# Fitting a nanobody to a greasy patch ringed by charge

The target was a tRNA-intron lyase from Pleistophoridae, one of the enzymes that cut introns out of precursor tRNAs; the chain used may be a single domain of it. The binder was a nanobody, which grips mainly through three variable loops, CDR1 to CDR3. The structures and binding effects described here are all computed predictions, and none has been measured.

The site poses a mixed problem. Greasy and aromatic side chains lie beside lysines and acids, so a binder must bury apolar surface without stranding charge or polar groups. Numbering simply runs along each chain, not by an antibody scheme.

Target sequence: MNHQKKLIRIKSYLTAAGYEISDGIKYGTDLLIYTHDKNKVHAKYACLAYDKQSYLSVVAVQRVVNGAGKILIFGDVKDDEVVFWRVERLSKRNEGDRMSGDNGG

Starting nanobody: QVQLVESGGGLVQAGGSLRLSCAASGRTFSYLAVGWFRQAPGKEREFVAVVSPNGGSTDYAHSVKGRFTISRDNAKNTVYLQMNSLKPEDTAVYYCAVNVLPDYYGPYSYWGQGTQVTVSS

Backbone model:
């Protein structure tokens, strides 16, 4: 499925689930996602439609998105269903969190 | 869309146990974190427990930690809430919910109809 068709599917799914959306180009992403009326709240998520992006490009986008106080997520279409995930796990992204060395799944 | 159906609620004496089930439709249920919430009459809905998509991570409200256990069986598209050592304060309508986005603390998108749990003294 090409990127544009995938993005149409992701937008339709999010709208049906009750989210509001706008383009995310200012953050290097495809979408911004709002949990409430976008005229009243800031977007909580920035979304990339998954397209095998390189690690370095994702790291750069993550820095911009996190710097704006937003969560970077990927959206994809697998087996004709829309799915989402984060780039990161429960991680020691803060420099002082070396003690979270759990190997959970 | 995701449809959720809770079951297993009922009347139980204090100190007793119940197991709630949340059955879901759709193949994407195994990609979704599932939360349990509850609402007592006249109170706001409150978080109870959450389980990660693969079942490897869980979190609980302080008031239920050590007494309640959330688990999932992705082969059956079902999430469970085992409730032990029940107290009258646990009396509420219990809801399961999913967030279609990968955020345990974001607003949940789809909710079940709820199942009543009543704990008598």
């Amino acid at each position: 499925m090409n990127h544009q068709k995938k993005l149409i599917r992701i937008k339709s799914y999010l709208t049906a689930a009750g989210y509001e959306i706008s383009d995310g180009i200012k953050y290097g992403t495809d979408l911004l996602i709002y949990t409430h009326d976008k005229n009243k709240v800031h977007a909580k998520y920035a979304c990339l439609a998954y397209d095998k992006q390189s690690y370095l490009s994702v790291v750069a986008v993550q820095r911009v998105v996190n710097g704006a106080g937003k969560i970077l997520i990927f959206g994809d279409v697998k087996d004709d269903e829309v799915v989402f995930w984060r780039v990161e796990r429960l991680s020691k992204r803060n420099e002082g969190d070396r003690m979270s060395g759990d190997n959970g799944g | 869309q995701v449809q959720l159906v809770e079951s297993g609620g009922g009347l139980v004496q204090a100190g007793g146990s119940l197991r709630l089930s949340c059955a879901a439709s759709g193949r994407t249920f195994s990609y979704l974190a599932v939360g349990w919430f509850r609402q007592a009459p006249g109170k706001e809905r409150e978080f109870v427990a959450v389980v990660s998509p693969n079942g490897g991570s869980t979190d609980y409200a302080h008031s239920v930690k050590g007494r309640f256990t959330i688990s999932r069986d992705n082969a059956k598209n079902t999430v469970y809430l085992q409730m032990n050592s029940l107290k009258p304060e646990d009396t509420a309508v219990y809801y399961c919910a999913v967030n279609v986005l990968p955020d345990y603390y974001g607003p949940y998108s789809y909710w079940g109809q709820g199942t009543q749990v009543t704990v008598s003294s």

On the target, strands supply I33, I73, F84 and W85, with K44, K78 and E81 close by. Helices add Y13 and A17, and loops add Y19, T35 and the stretch from G101 to N103. In the starting model, CDR3 did most of the work. Binder L101 and P102 covered the greasy strands, D103 formed a salt bridge with target K44, and V100 sat against Y13 and Y19. N99 and S109 each hydrogen-bonded to Y19. From CDR1, T28 bonded to E81 and Y31 lay against V83.

## 1. S52R + N99G + V100L + S109G

The first mutant combined one CDR2 change, S52R, with three in CDR3: N99G, V100L and S109G. Its predicted binding was far weaker, and the starting design remained the current lead. S52 had made no steady contact, whereas N99 and S109 had both bonded to target Y19 and V100 had packed against Y13 and Y19. The model could no longer place the binder reliably. Glycine has no side chain to replace either lost hydrogen bond, which probably contributed, but the four effects cannot be separated.

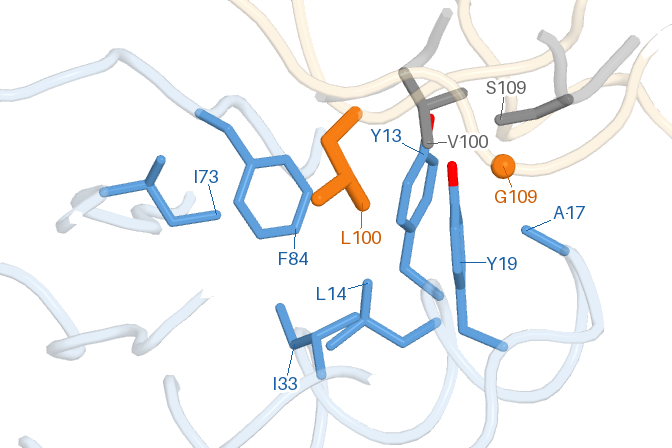
V100L and S109G near target residues Y13, L14, A17, Y19, I33, I73 and F84, with old side chains in gray, new ones in orange and the target in blue. Dashes in these pictures mark polar contacts in a single prediction; the text counts only contacts that most of the models share.

## 2. V100T

This mutant carried a single CDR3 change, V100T. It was strongly disfavored by the calculation, so the lead was unchanged. Valine had rested against the rings of target Y13 and Y19; with threonine, no dependable placement emerged. The two side chains are similar in size, so the likely problem is threonine's polar hydroxyl in an apolar, aromatic setting.

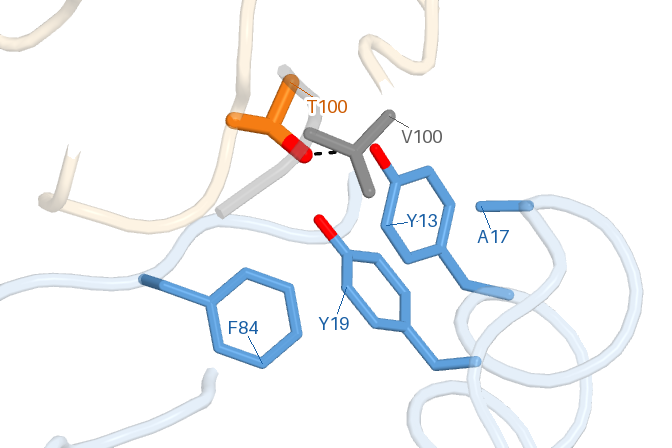
V100T near target residues Y13, A17, Y19 and F84.

## 3. N54S + S109A

Here a CDR2 change, N54S, was paired with S109A in CDR3. The pair was predicted to bind worse, and the lead was kept. S54 gained a hydrogen bond to target D97, and neighboring CDR2 residues also reached D97 and M99. At the other end, S109 lost its bond to Y19, leaving A109 with only marginal contact to A17. Alanine cannot hydrogen-bond through its side chain, and the new CDR2 contacts apparently did not compensate.

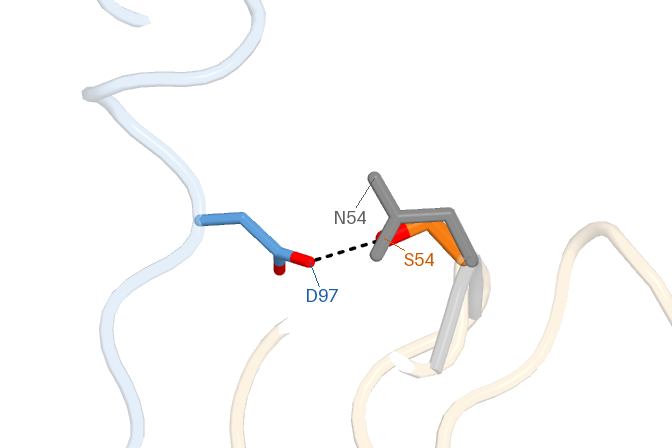
N54S near target residue D97, with the old binder laid onto the new pose.

## 4. V100M + P107E + S109V + Y110L

All four changes fell in CDR3: V100M, P107E, S109V and Y110L. Together they were predicted to be highly deleterious, and the lead stood. They replaced V100 against Y13 and Y19, P107 against T35, S109 bonded to Y19, and Y110 against A17. No trustworthy arrangement survived. Valine at 109 could not have kept the hydrogen bond, a plausible part of the loss, though the blame cannot be divided among the four.

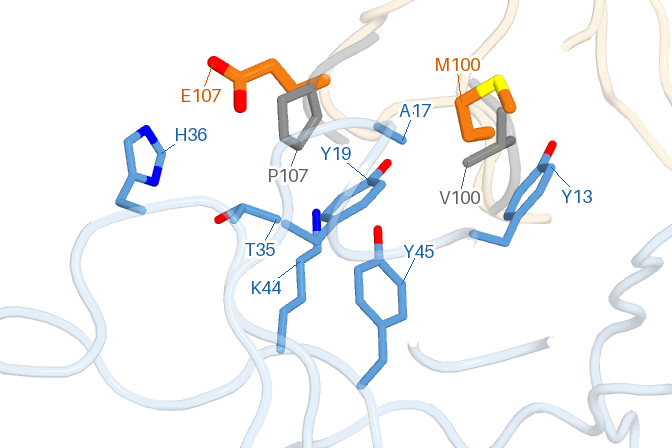
V100M and P107E near target residues Y13, A17, Y19, T35, H36, K44 and Y45.

## 5. N54D + Y104L

This mutant joined N54D in CDR2 to Y104L in CDR3. Predicted binding was far stronger, and both changes were carried into a new current lead. Neither residue touched the target steadily before or after, so direct contact does not explain the gain. The binder did shift, however. Y105 now made a backbone hydrogen bond to target K44, P107 packed against Y19, and the S109 side chain bonded to the backbone of A17. Which change prompted the shift was not resolved.

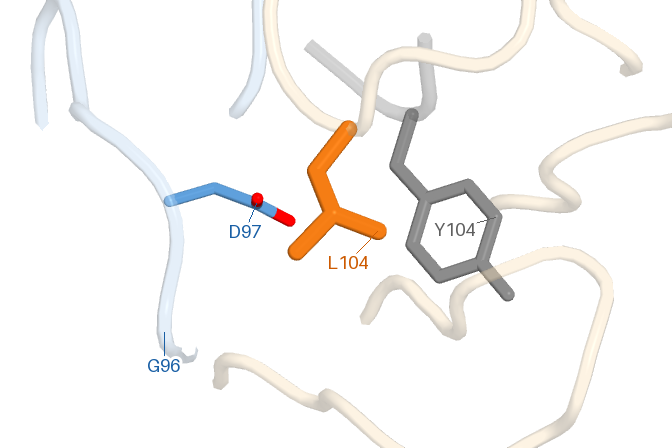
Y104L near target residues G96 and D97.

## 6. Y31N + N99P + V100L + Y105R

One CDR1 change, Y31N, was combined with N99P, V100L and Y105R in CDR3. The combination was predicted to bind far worse, so the lead from mutant 5 was retained. In that lead, Y31 covered K78 and V83, N99 bonded to Y19, V100 sat against Y13 and A17, and Y105 held K44 through its backbone. The model lost its confidence in the whole arrangement. Asparagine lacks the aromatic surface that tyrosine had laid on V83, one probable cost among several.

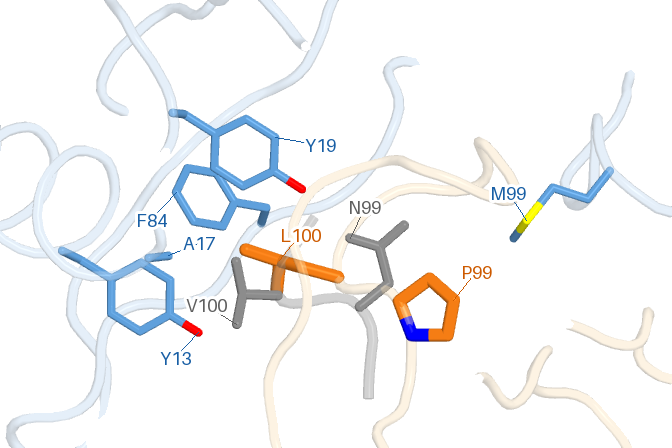
V100L and N99P near target residues Y13, A17, Y19, F84 and M99.

## 7. L32Y + D54S + N99G + S109V

This mutant changed all three loops, with L32Y in CDR1, D54S in CDR2, and N99G and S109V in CDR3. It was heavily disfavored by the calculation and was not carried forward. The binder shifted: R27 gained a salt bridge with D79, while Y32 and S54 made only glancing contacts. N99's bond to Y19 disappeared, as did Y105's backbone bond to K44. V109 still packed against A17 but could not hydrogen-bond to its backbone, which may account for part of the loss.

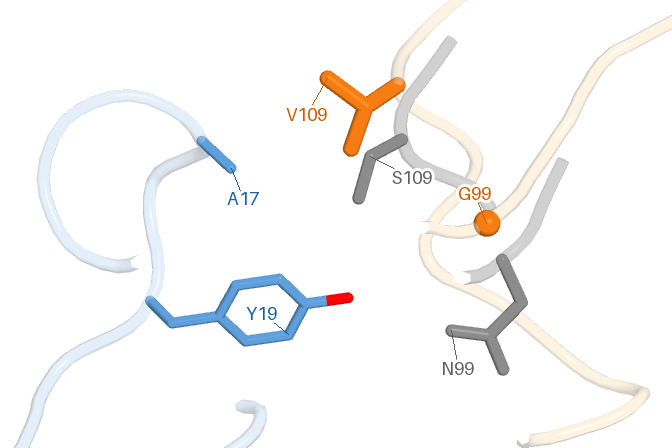
S109V and N99G near target residues A17 and Y19.

## 8. S109A

S109A was now tried alone on the current lead. Predicted binding was weaker, and S109 stayed. The serine side chain had both packed against target A17 and bonded to its backbone; alanine kept only a slight touch there. Y31 picked up contact with G101, evidently too little to offset the change. The lost hydrogen bond is the simplest explanation.

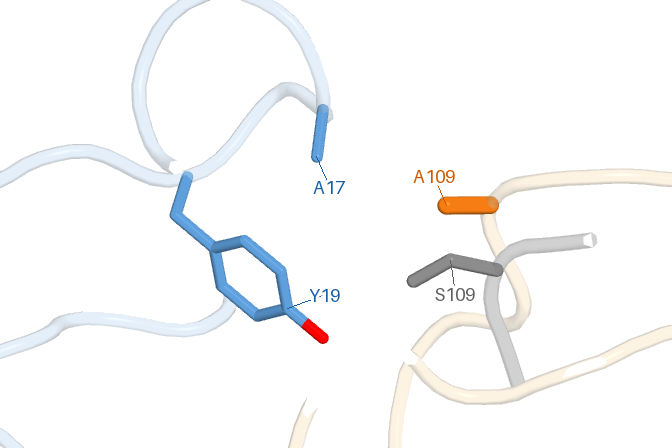
S109A near target residues A17 and Y19.

## 9. G106T + S109D

Two CDR3 changes were made together, G106T and S109D. Their combined effect was predicted to be severely deleterious, and the lead did not move. G106 had only brushed K44 and Y45, while S109 was bonded to and packed against A17. Neither new contact could be modelled with confidence. Aspartate can accept a hydrogen bond, but its negative charge is a poor match for the apolar side chain of A17. That may have hurt, although G106T could also be responsible.

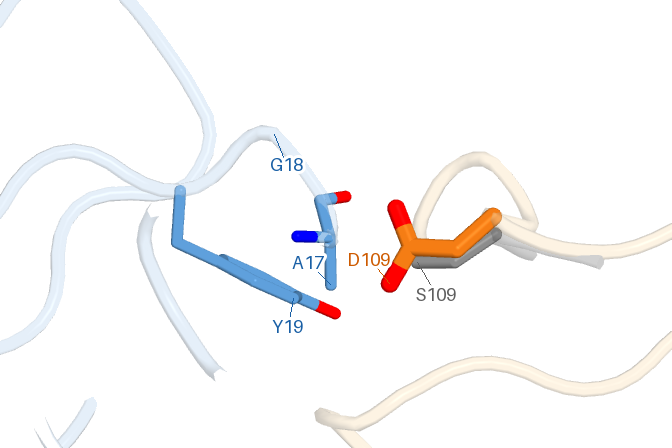
S109D near target residues A17, G18 and Y19, with the variant laid onto the earlier design's pose.

## 10. D59L + L101S + Y105H + Y108H

This mutant carried D59L in CDR2 along with L101S, Y105H and Y108H in CDR3. It was predicted to bind far worse, leaving the lead in place. D59 and Y108 had made no steady contact, and Y105 had reached K44 through its backbone. L101 was the buried one, lying among Y19, I33, Y45 and F84. No reliable pose remained. Serine is small and polar, so it would probably fill that greasy pocket poorly, though the test was not a clean one.

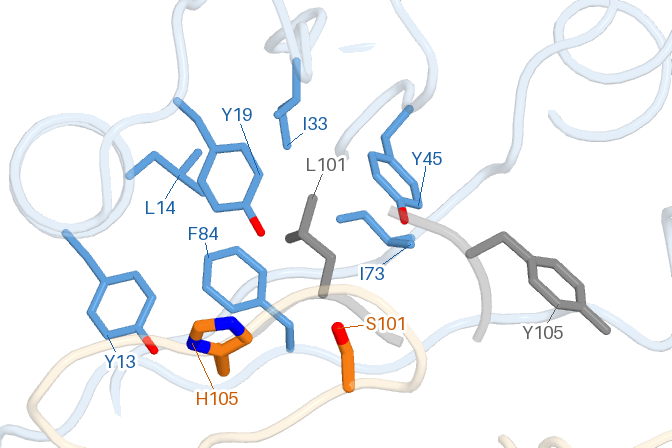
L101S and Y105H near target residues Y13, L14, Y19, I33, Y45, I73 and F84.

## 11. T28S + Y31W + G56N + P107T

The next four changes were T28S and Y31W in CDR1, G56N in CDR2 and P107T in CDR3. The set was favored by the calculation, and all four entered the new current lead. W31 kept K78 and V83 and extended to W85, G101, D102 and N103. R27, itself unchanged, gained contacts with Y13, E81 and V82. There were losses too: S28 bonded to E81 only through its backbone, and T107 kept its backbone bond to Y19 but not the packing. N56 touched nothing steadily. Tryptophan's larger aromatic surface is a likely contributor, but this mutant alone could not prove it.

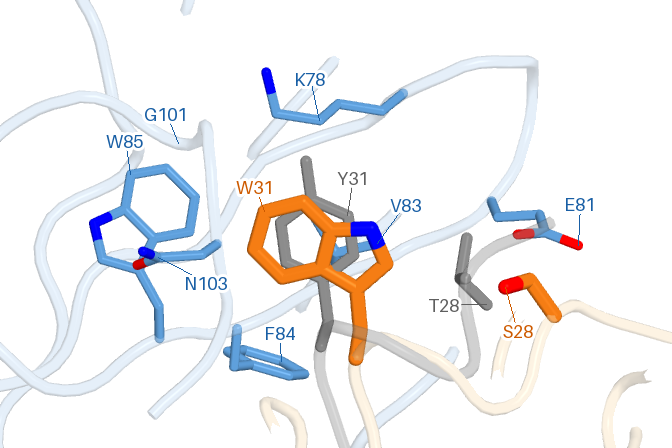
Y31W and T28S near target residues K78, E81, V83, F84, W85, G101 and N103.

## 12. W31Y

W31Y restored the original tyrosine while leaving the other recent changes in place. The reversal was predicted to be deleterious, so W31 stayed. Y31 still packed against V83 and N103 and gained a hydrogen bond to the backbone of G101, but it gave up K78, W85 and D102. The smaller ring covers less of the target, which probably outweighed the added bond. This isolated a predicted benefit for tryptophan at 31.

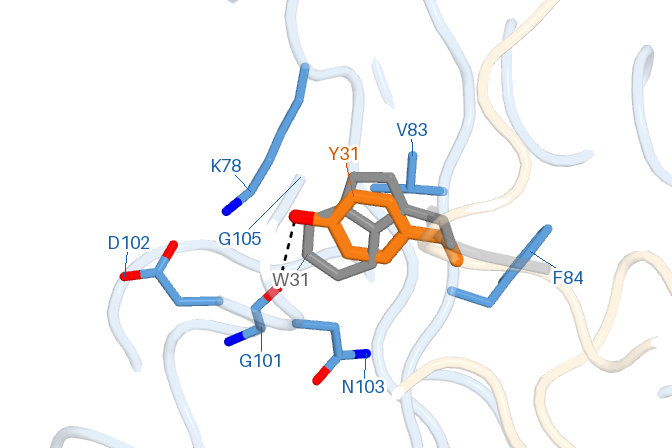
W31Y near target residues K78, V83, F84, G101, D102, N103 and G105.

## 13. L101N + P102G + D103E + Y110K

Four CDR3 contact residues changed at once: L101N, P102G, D103E and Y110K. Predicted binding was far weaker, and the lead was kept. L101 had been buried among L14, Y19, Y45 and F84; P102 had covered I73, F84, W85 and R86. D103 had paired with K44 and bonded to Y45, while Y110 lay on A17. The model could not recover a dependable pose. Polar asparagine in the greasy pocket is a reasonable suspect, but four simultaneous changes leave the cause open.

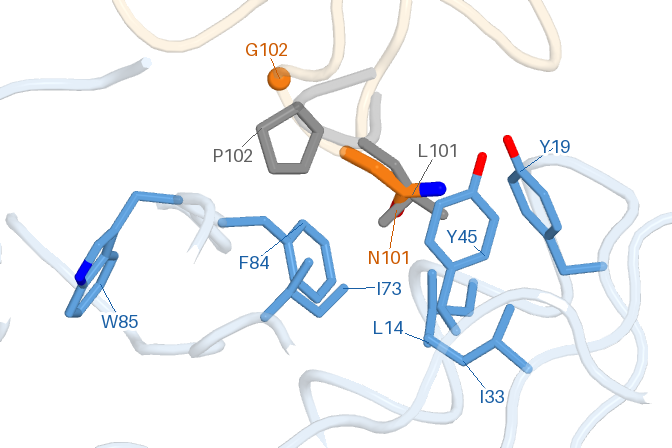
L101N and P102G near target residues L14, Y19, I33, Y45, I73, F84 and W85, with the variant laid onto the earlier design's pose.

## 14. N99L + L101N + Y105D + T107G

This CDR3 mutant combined N99L, L101N, Y105D and T107G. It too was strongly disfavored by the calculation, and nothing was carried forward. N99 had bonded to Y19, and T107 had reached the same tyrosine through its backbone; Y105 only skimmed K44. L101 again gave up its apolar surroundings for a polar side chain. That mismatch probably mattered, yet the collapse of the predicted pose cannot be assigned to one residue.

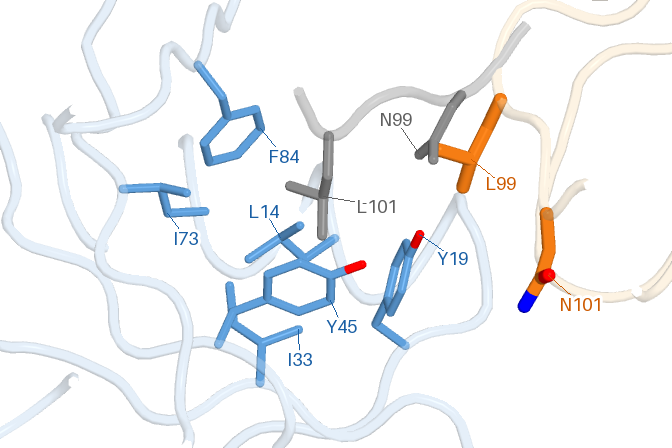
L101N and N99L near target residues L14, Y19, I33, Y45, I73 and F84, with the variant laid onto the earlier design's pose.

## 15. R27Y

R27Y was a lone change in CDR1. It was predicted to bind worse, and arginine was retained. R27 had hydrogen-bonded to Y13 and to the backbone of V82 while packing against E81. Tyrosine still lay against Y13 and E81, but both hydrogen bonds were gone. It also lacks the positive charge that suits acidic E81, a likely reason for the loss.

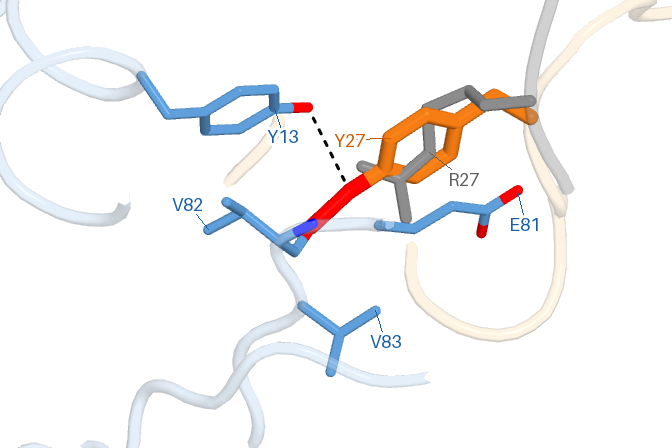
R27Y near target residues Y13, E81, V82 and V83.

## 16. P102G

P102G, seen earlier only in company, was tested alone in CDR3. Predicted binding was stronger, and G102 joined the current lead. On contacts alone this is surprising. Proline had packed against I73, F84, W85 and R86, and glycine touched nothing steadily. N99 also lost its bond to Y19, and V100 lost its contacts with A17 and Y19. The listed contacts do not explain the improvement.

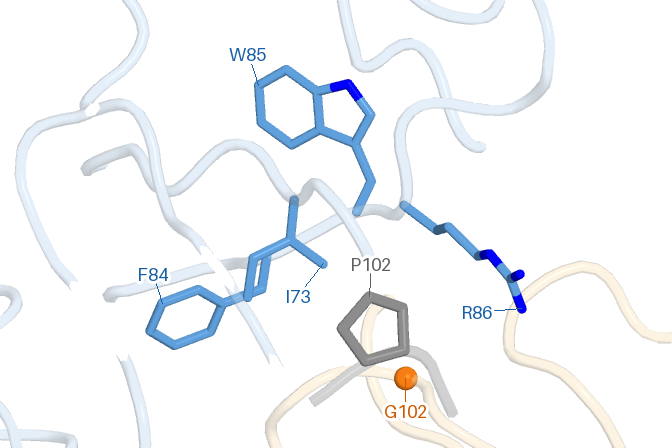
P102G near target residues I73, F84, W85 and R86.

## 17. G26P + R27G + N99Y + G106Q

This mutant paired G26P and R27G in CDR1 with N99Y and G106Q in CDR3. It was predicted to be sharply deleterious, so the lead was unchanged. G26, N99 and G106 had made only marginal contacts, but R27 held Y13, E81 and the backbone of V82. The binder could no longer be placed with confidence. Glycine removes arginine's charge and hydrogen bonds, a probable contributor, while the other three changes remain possible causes.

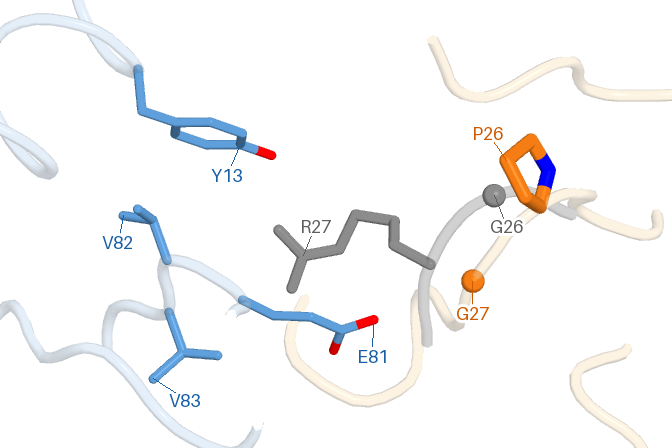
R27G and G26P near target residues Y13, E81, V82 and V83, with the variant laid onto the earlier design's pose.

## 18. D54S

The last mutant made one CDR2 change, D54S. It was predicted to be essentially neutral, and the lead kept D54. Aspartate had only grazed R98 and N103, and serine made no steady contact. S30 also lost its backbone hydrogen bond to N103. Such slight contacts at 54 probably carried little weight.

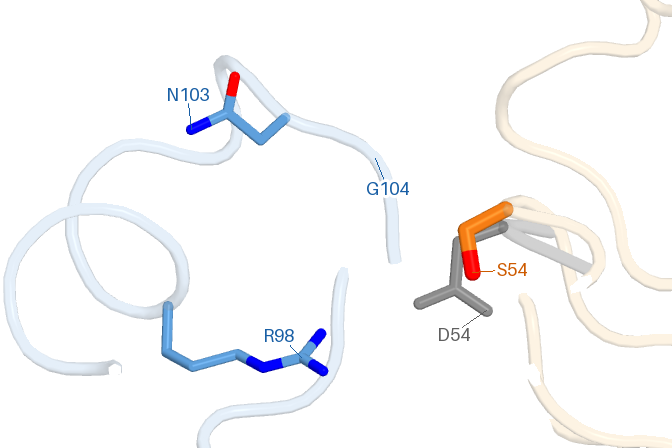
D54S near target residues R98, N103 and G104.

## The overall best design

The best design was mutant 16, which joined P102G to the changes kept earlier: T28S, Y31W, N54D, G56N, Y104L and P107T. Its predicted binding was far stronger than that of the starting nanobody, and its interface was modelled with confidence.

Final nanobody: QVQLVESGGGLVQAGGSLRLSCAASGRSFSWLAVGWFRQAPGKEREFVAVVSPDGNSTDYAHSVKGRFTISRDNAKNTVYLQMNSLKPEDTAVYYCAVNVLGDLYGTYSYWGQGTQVTVSS

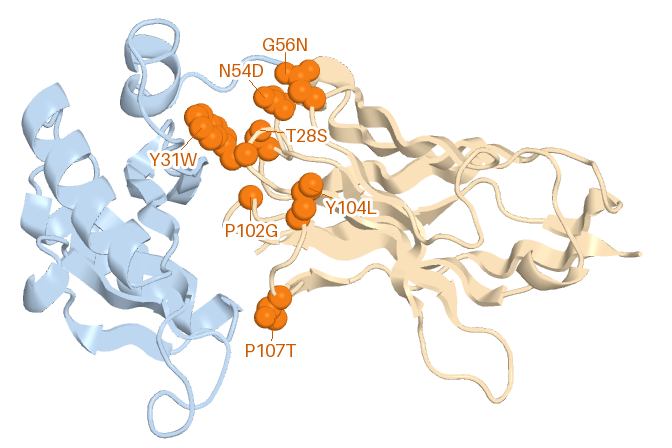
The whole final complex, with the target in pale blue, the binder in pale orange and the side chains that differ from the start as orange spheres.

## What this target wants from a binder

The predictions favor a CDR1 that combines charge with a broad aromatic surface. At 27, arginine suits E81 and can bond to Y13 and the V82 backbone; tyrosine was predicted to be worse. At 31, tryptophan was preferred over tyrosine in a direct comparison, spanning K78, V83, W85 and the nearby loop.

In CDR3, position 100 calls for a compact apolar side chain beside Y13. Threonine failed there alone; leucine and methionine failed only in combinations, so the case against them is weaker. Position 101 appears to need a greasy side chain among Y19, Y45, I73 and F84, since both polar replacements appeared in failed mutants, though never alone. D103 is worth keeping for its salt bridge with K44, but its importance was not isolated. At 109, a small side chain able to hydrogen-bond is favored: alanine alone was worse, while glycine, valine and aspartate were tried only in company.

Contact lists are not the whole story. Glycine was favored at 102 despite losing its packing, and N99's bond to Y19 proved dispensable in that setting. N54D + Y104L helped greatly without direct contact from either residue. The later neutral result at 54 hints that Y104L mattered more, but does not settle it. The separate contributions of T28S, G56N and P107T also remain unknown.

The predictions therefore favor keeping R27, W31, V100, L101, D103 and S109, and avoiding polar side chains in the greasy pocket. Changing several CDR3 contacts at once was repeatedly costly, and single changes taught more.